Side-chain replacements in a minibinder against gluconokinase

The surface covered by the binder lay mainly on helices of gluconokinase from Catenulisporales, where alanine, leucine and methionine formed a nonpolar patch bordered by charged residues. The 94-residue minibinder met this patch with its third and fourth helices. All structures and outcomes described here were computed, and none rested on a measurement of affinity.

Target sequence: MVCSGRRVLHSRRVTPVGPGPGRARAAGPCEPGRVSLGPLGNDDATPPATPQPPEPPPRPPDAPPAVVLIGVSGSGKTTVGALLARRLGWIFADGDRFHSPENIAKMTALKPLSDADRSPWLAQIGTWIDDEGVAGQACVVACSALKRVYRDVLRDGRPQVRLVYLVVPSERLRTRMLAREGHMFAADMLASQLAILERPIPDEGVYQVKSMPTAAQTVDAVLRVAHLEQFLAPGAEQPADSGF

Starting binder sequence: SEKFRKKVRKILKKMRKLVDAGESDEKPYIKYVRKLTKLVKKYKDDDDMLKAMVQVLAEFIRALAGSPQGGTPAAQAVFALIAMVLILIAKYLR

Predicted structure:
């Protein structure tokens, strides 16, 4: 498989059976450097893979890589994250599973979460990333982390973390939001997210990836932009480009 | 700005009156949605103004949802239209 561009879904790539959780032994680069970035949900002239990822470090960090896949509701972050983890042989978590019962009750009642409500949630995600790293497990977490300070919490003390922000074209976001039952919930969810959204800026070191028409195409772009291709499962017939 | 928020609230108040009257067809709302989208386009390069508009829209959604009219077909029509305005804002917030 080639991650550059959308080619035709090449004629028949033998689809590797998604490996189960495998172990990525090599640590990925953790140096920030990331990138200039487009805004959320805008299909204007924001180039998809514009930001140049940082060069991999000469030595890997001590912990295996952790990818935090960021996006608004409707961005596909959970579907893309699960598929990304399967192709890498890494473990996957949806960050929403770490919300306290109190946070779940507030969201069910359409009450917005404050930064104070989110603080223990982000800490639980961070602890989970730490625990997987101690266990030698590379991981993917889907997490909305829409404010810079939330992203800072997830990265603090974790040089193995790579933040990847999914940029969703507005038309695809519209289609996904309109497919939901209950327009009240869709409108409230979108308003709550846009109210707090702080798009990554160039100095923040967040990889930005334009969401593609399929999850598989989006995963290909994530692998390339975030320098993850060297971690693909063996025999994937699809060794990424020879190393960088 | 507070002046801008007040302008948005005036438009939403007109939409709320239609909801309270039980108007479930979207055609009577179209002129107010056009006024909202015109404001979005006017401030498309001003993230602070767009976020101010989002905050006012969120206040409206929650007030309508918590009211006796929140479960009516009229309210559902308005929630769908407000979601469309929010998607337009999302296009410009970058």
């Amino acid at each position: 498989m080639v991650c550059s561009g959308r080619r035709v879904l090449h004629s028949r790539r033998v689809t590797p059976v998604g490996p189960g959780p495998g172990r990525a032994r090599a640590a990925g680069p953790c140096e920030p450097g990331r990138v200039s970035l487009g805004p959320l949900g805008n299909d204007d002239a924001t180039p998809p893979a514009t930001p140049q990822p940082p060069e991999p470090p000469p030595r890997p960090p001590d912990a295996p890589p952790a990818v935090v896949l960021i996006g608004v509701s409707g961005s596909g972050k959970t579907t893309v994250g699960a598929l990304l983890a399967r192709r890498l042989g890494w473990i996957f978590a949806d960050g929403d599973r770490f919300h306290s019962p109190e946070n779940i009750a507030k969201m069910t009642a359409l009450k917005p979460l404050s930064d104070a409500d989110r603080s223990p949630w982000l800490a639980q995600i961070g602890t989970w990333i730490d625990d997987e790293g101690v266990a030698g497990q590379a991981c993917v977490v889907a997490c909305s982390a829409l404010k810079r300070v939330y992203r800072d919490v997830l990265r603090d003390g974790r040089p193995q973390v790579r933040l990847v922000y999914l940029v969703v074209p507005s038309e695809r976001l519209r289609t996904r939001m309109l497919a939901r039952e209950g327009h009240m919930f869709a409108a409230d969810m979108l308003a709550s997210q846009l109210a707090i959204l702080e798009r990554p800026i160039p100095d923040e070191g967040v990889y930005q990836v334009k969401s593609m028409p399929t999850a598989a195409q989006t995963v290909d772009a994530v692998l390339r932009v975030a320098h993850l291709e060297q971690f693909l499962a063996p025999g994937a017939e699809q060794p990424a480009d020879s190393g960088f | 700005s507070e002046k801008f928020r007040k302008k948005v609230r005036k438009i939403l108040k007109k939409m709320r009156k239609l909801v309270d009257a039980g108007e479930s067809d979207e055609k009577p709302y179209i002129k107010y949605v056009r006024k909202l989208t015109k404001l979005v386009k006017k401030y498309k390069d001003d993230d602070d103004m767009l976020k101010a508009m989002v905050q006012v829209l969120a206040e409206f959604i929650r007030a309508l949802a918590g009211s006796p009219q929140g479960g009516t077909p009229a309210a559902q029509a308005v929630f769908a239209l407000i979601a469309m305005v929010l998607i337009l804002i999302a296009k410009y917030l970058r």

Each round made one or more replacements in the best design so far, initially the starting binder, and compared the variant with that design.

Round 1. The replacements were Q76->S/A83->R/R94->K. Binder Q76 had grazed target G182, H183 and M184, while A83 had rested on target A187 and R94 on target R199. The variant came out far behind in the prediction and could not be placed reliably on the target. A long, charged arginine facing the nonpolar patch was a plausible cause, although the three effects could not be separated.

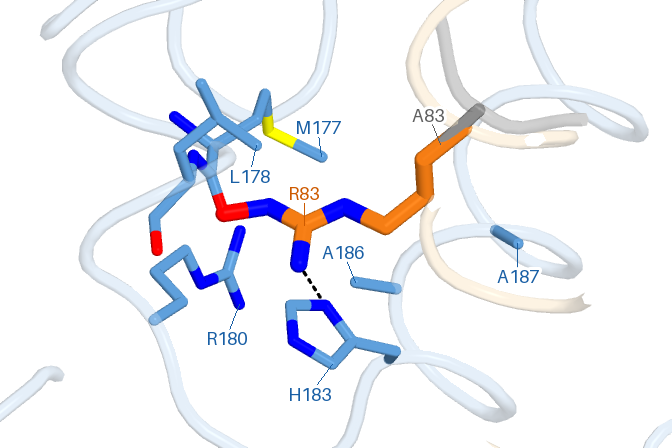
Binder A83->R, with the old side chain in gray, the new one in orange, and target residues including M177, L178 and A187 in blue. Dashes in these pictures mark polar contacts in a single prediction; some don't hold up in repeat predictions, and the text doesn't count them.

Round 2. A65->S/A80->G/K91->A altered two alanines that had touched target M184 and H183, respectively, and a lysine that had brushed target D44 and S170. The prediction put this combination far behind, with no dependable binding geometry. Added polarity beside the methionine or a helix-loosening glycine may have contributed.

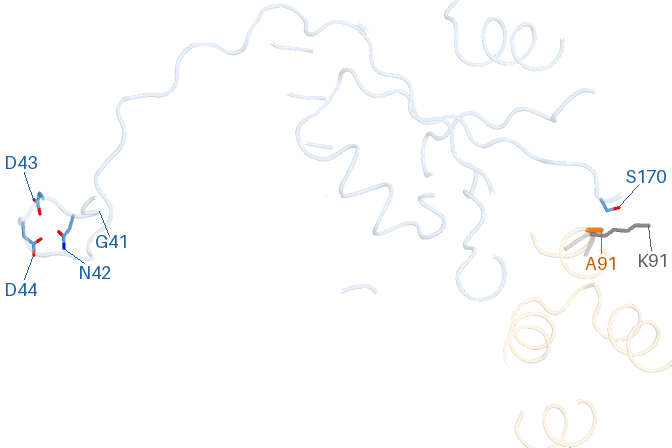
Binder K91->A, shown with target G41 to D44 and S170.

Round 3. A83->L enlarged the fourth-helix residue that had lain against target A187. It came out far ahead in the prediction and became the best design so far. The leucine kept that contact and also reached target M177, L178 and A186, which suggested that it filled nonpolar space left empty by alanine. Elsewhere, binder K51 and I89 gained packing against target A195 and L194, respectively, and binder R62 formed a hydrogen bond to the backbone of target L110. Binder M84 lost its packing against target R174, and binder L93 its backbone hydrogen bond to target R199.

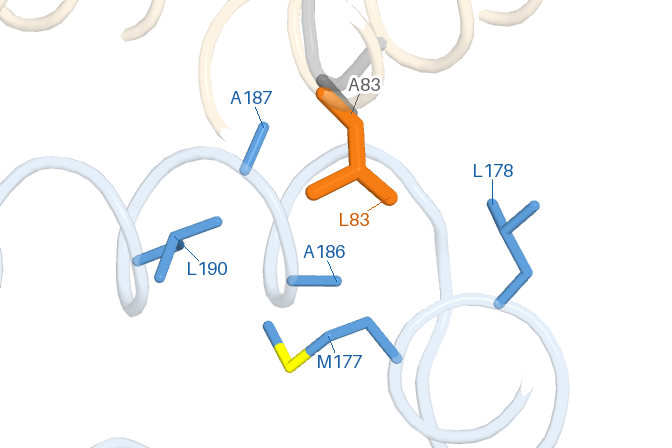
Binder A83->L among target M177, L178, A186, A187 and L190.

Round 4. A77->L changed another fourth-helix alanine, one with no sustained target contact. The two designs finished about level in the prediction, and the alanine was retained. Leucine found no steady partner either, so the extra nonpolar bulk apparently added nothing to the interface.

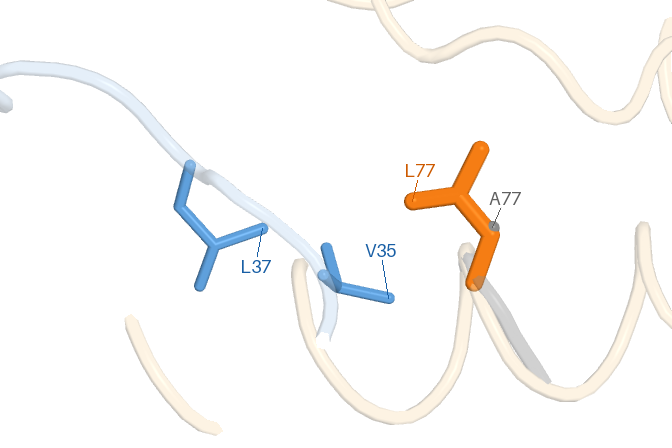
Binder A77->L with target V35 and L37, the earlier binder superposed on the new pose.

Round 5. In I30->M/F79->A/A80->V, binder I30 in the second helix had made no lasting target contact, F79 had leaned on target H183 and M184, and A80 on H183. This variant came out ahead in the prediction, and all three replacements were carried forward. M30 stayed out of the interface, while A79 and V80 kept their predecessors' partners. Binder I61 and L64 now reached target M184, although binder L83 lost target L178 and binder I89 lost target L194. Removing the aromatic ring may have let M184 settle against the third helix, but no replacement could be credited alone.

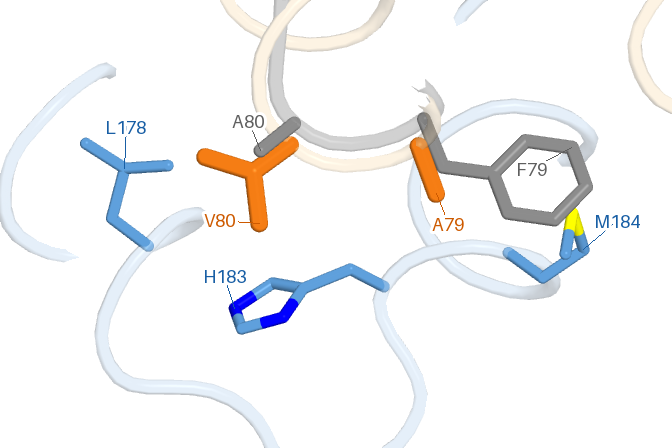
Binder F79->A/A80->V beside target L178, H183 and M184.

Round 6. R62->K exchanged one positive residue for another in the third helix. The arginine had touched target L110, P112 and D188, making a salt bridge with D188 and hydrogen bonds to target S192 and the L110 backbone. Lysine fell behind in the prediction and was not kept. It preserved only the packing and salt bridge with D188, implying that charge alone could not stand in for the broad, hydrogen-bonding guanidinium group.

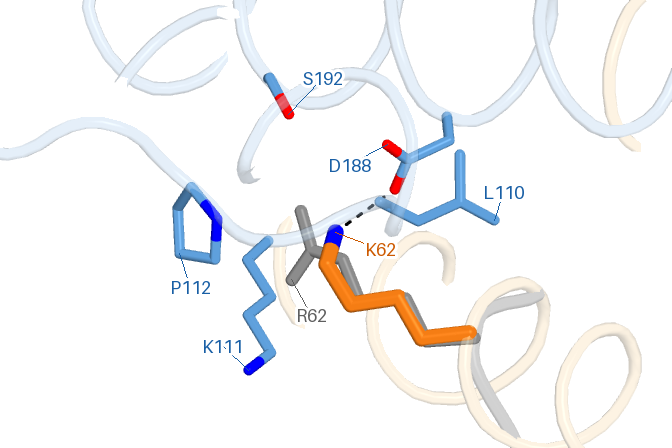
Binder R62->K with target L110, P112, D188 and S192.

Round 7. G70->A added a methyl group to a binder loop residue that had only skimmed target M184. The prediction was essentially unchanged, and glycine stayed. Alanine made the same marginal contact, probably too peripheral to matter.

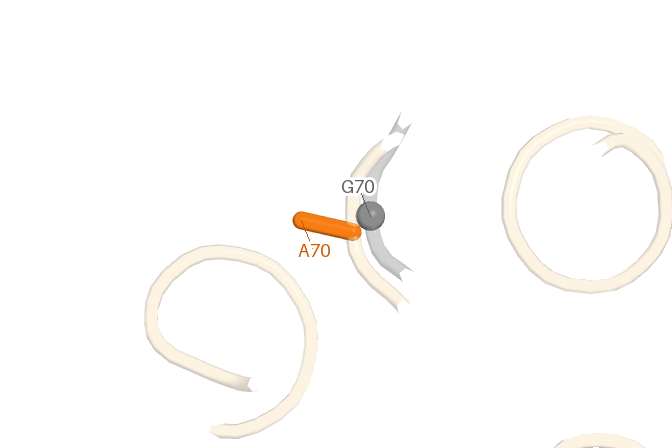
Binder G70->A, with no target residue near enough to be drawn.

Round 8. L86->G removed a fourth-helix side chain that had sat among target A187, L190, A191 and L194. The variant landed far behind in the prediction, and no trustworthy arrangement of the complex emerged. Glycine presumably left a cavity in the middle of the interface and may also have destabilized the helix.

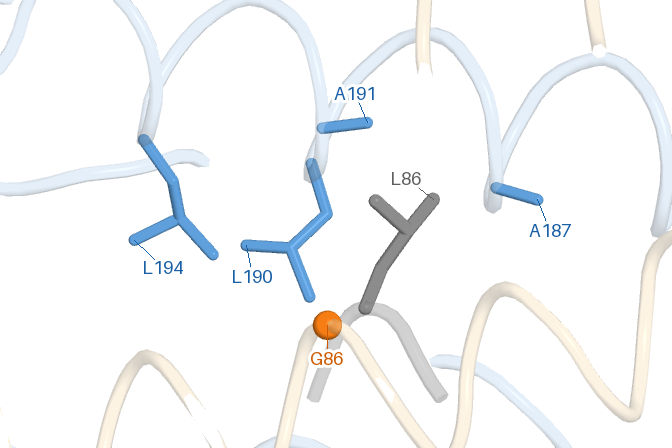
Binder L86->G facing target A187, L190, A191 and L194.

Round 9. R62->I put a branched hydrocarbon in place of the arginine that had linked target L110, P112, D188 and S192. This design came out behind in the prediction. Isoleucine made only glancing contact with L110 and D188, and binder K91 lost its packing against target S170. Together with the lysine result, this suggested that the site favored arginine's combination of reach, charge and hydrogen bonding.

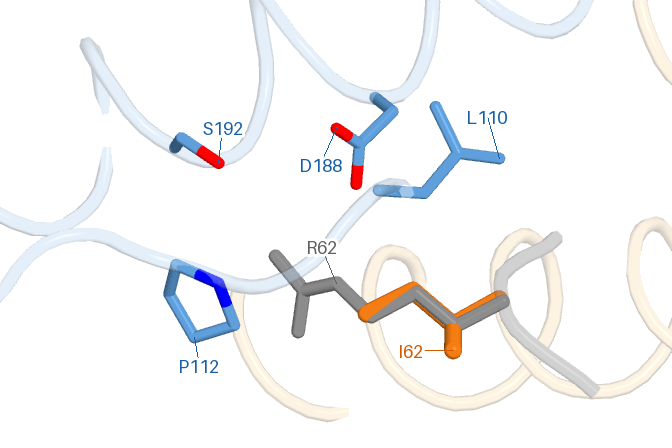
Binder R62->I near target L110, P112, D188 and S192.

Round 10. V54->F/I61->L/L64->Q altered the third helix. V54 had contacted target A191, L194 and A195, I61 had met target M184, A187 and D188, and L64 had touched M184. In the prediction the variant trailed far behind, without a reliable docked position. Phenylalanine may have crowded the target helix, or glutamine may have suited the methionine poorly, but neither was tested alone.

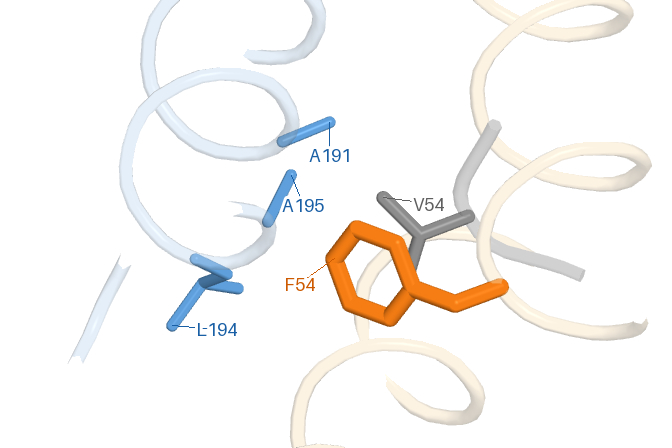
Binder V54->F opposite target A191, L194 and A195.

Round 11. Q55->E introduced a negative charge at a third-helix position with no persistent target contact. It came out neither clearly ahead nor behind in the prediction, so glutamine remained. The glutamate merely brushed target A195 and seemed to find no charged partner.

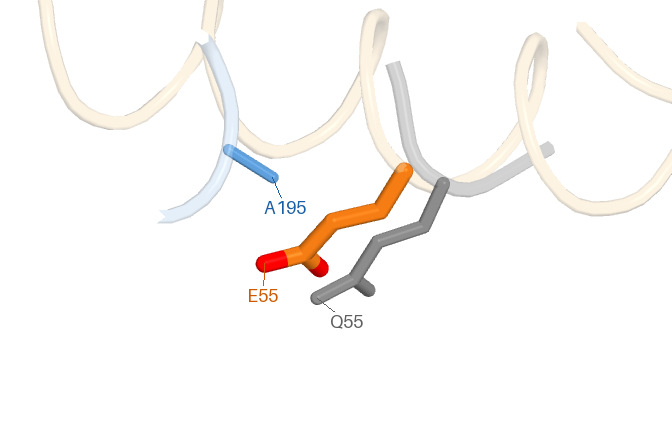
Binder Q55->E beside target A195.

Round 12. A65->V/A79->E/A90->R enlarged three binder alanines. A65 had lain against target M184, A79 against target H183 and M184, and A90 against target L194. The prediction left this variant far behind and gave it no credible placement. These close-fitting sites may have lacked room for larger or charged groups, although the responsible replacement was not identified.

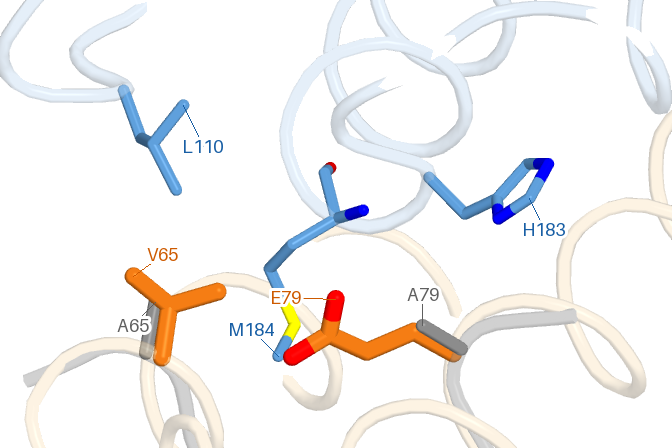
Binder A65->V/A79->E with target L110, H183 and M184, the variant superposed on the earlier design's pose.

Round 13. R94->Q changed the binder's C-terminal residue, which by then only grazed target R199. Glutamine came out ahead in the prediction and was carried forward. Its backbone formed hydrogen bonds with target Y165 and R199, and the residue also touched target V167 and hydrogen-bonded to the backbone of target V168. Binder D47 regained a salt bridge with R199, and binder I87 and I89 met target S170 and L194, respectively, while binder K91 lost S170. A shorter, neutral side chain probably let the terminus settle between the target's strand and the positive R199.

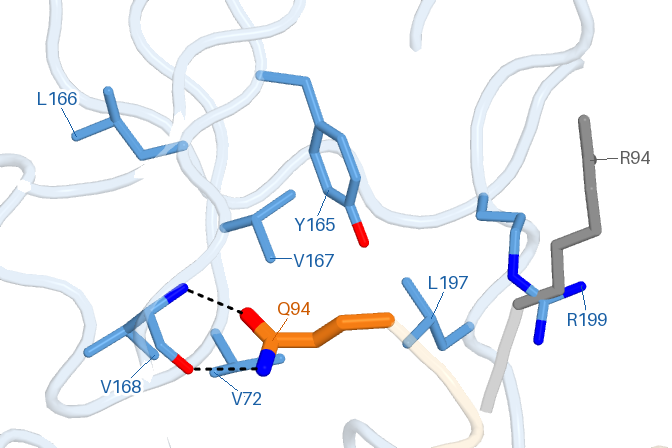
Binder R94->Q with target Y165, V167, V168 and R199, the earlier binder superposed on the new pose.

Round 14. L86->D placed a carboxylate where leucine had nestled among target A187, L190, A191 and L194. It finished far behind in the prediction. Aspartate retained only A191, and binder Q94 lost its links to target Y165 and V167. As with glycine, the likely cause was lost nonpolar packing, here with the added cost of burying a charge.

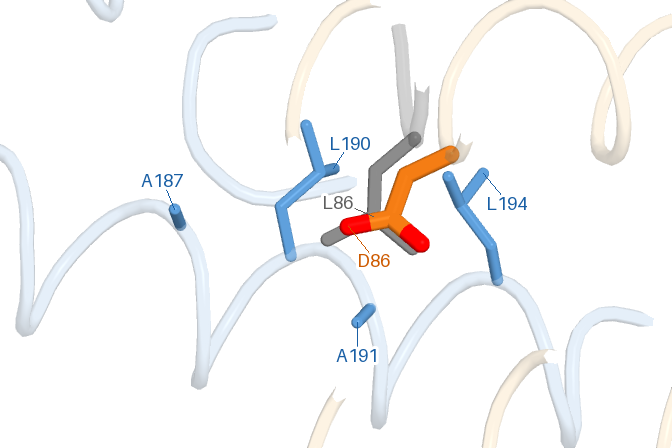
Binder L86->D amid target A187, L190, A191 and L194.

Round 15. The replacements were I61->K/M84->L/L93->F. Binder I61 had rested on target M184 and A187, M84 had lightly touched target R174, and L93 had met target L194 while making a backbone hydrogen bond to target R199. The combination came out far behind in the prediction. K61 kept M184 and gained a salt bridge with target D188, and L84 pressed against R174, but F93 only skimmed target L197 and R199. Binder K51 lost target A195, and binder R62 lost its hydrogen bond to target L110 and its contact with target P112. The new interactions apparently did not offset these losses, which could not be assigned to one replacement.

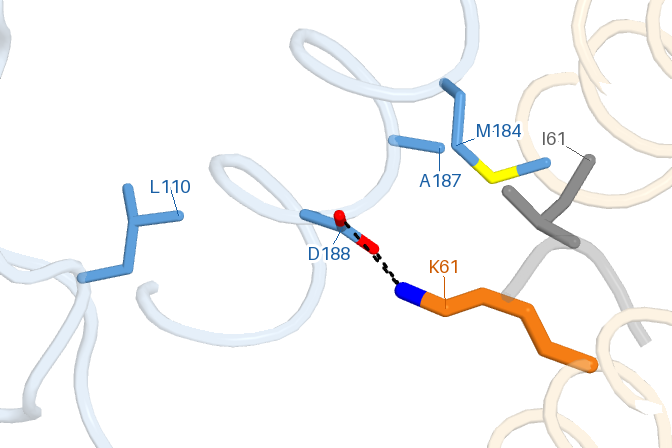
Binder I61->K with target L110, M184, A187 and D188.

The best design overall was that of round 13, carrying I30->M/F79->A/A80->V/A83->L/R94->Q. It came out far ahead of the starting binder in the prediction, with a confidently modelled interface.

Final binder sequence: SEKFRKKVRKILKKMRKLVDAGESDEKPYMKYVRKLTKLVKKYKDDDDMLKAMVQVLAEFIRALAGSPQGGTPAAQAVAVLILMVLILIAKYLQ

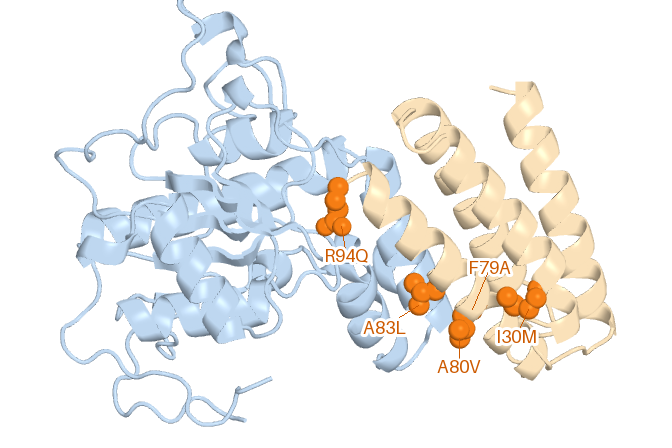
The whole final complex, with the target in pale blue, the binder in pale orange and side chains differing from the start as orange spheres.

Against this target, the predictions favored a nonpolar core built on two binder leucines, L83 against target M177, A186 and A187, and L86 against target A187, L190, A191 and L194. At the edges they favored specific polar residues: arginine at binder position 62, joining target D188, S192 and the L110 backbone, and glutamine at position 94, beside the target's strand. The best design also had aliphatic residues at binder positions 54, 61, 64, 80 and 93 and alanines at 65, 79 and 90, although these positions were varied only in combination. Replacements at the peripheral positions 55, 70 and 77 made little difference. The predictions disfavored emptying or charging position 86, exchanging R62 for lysine or isoleucine and, less certainly, placing aromatic bulk or charge against the nonpolar patch.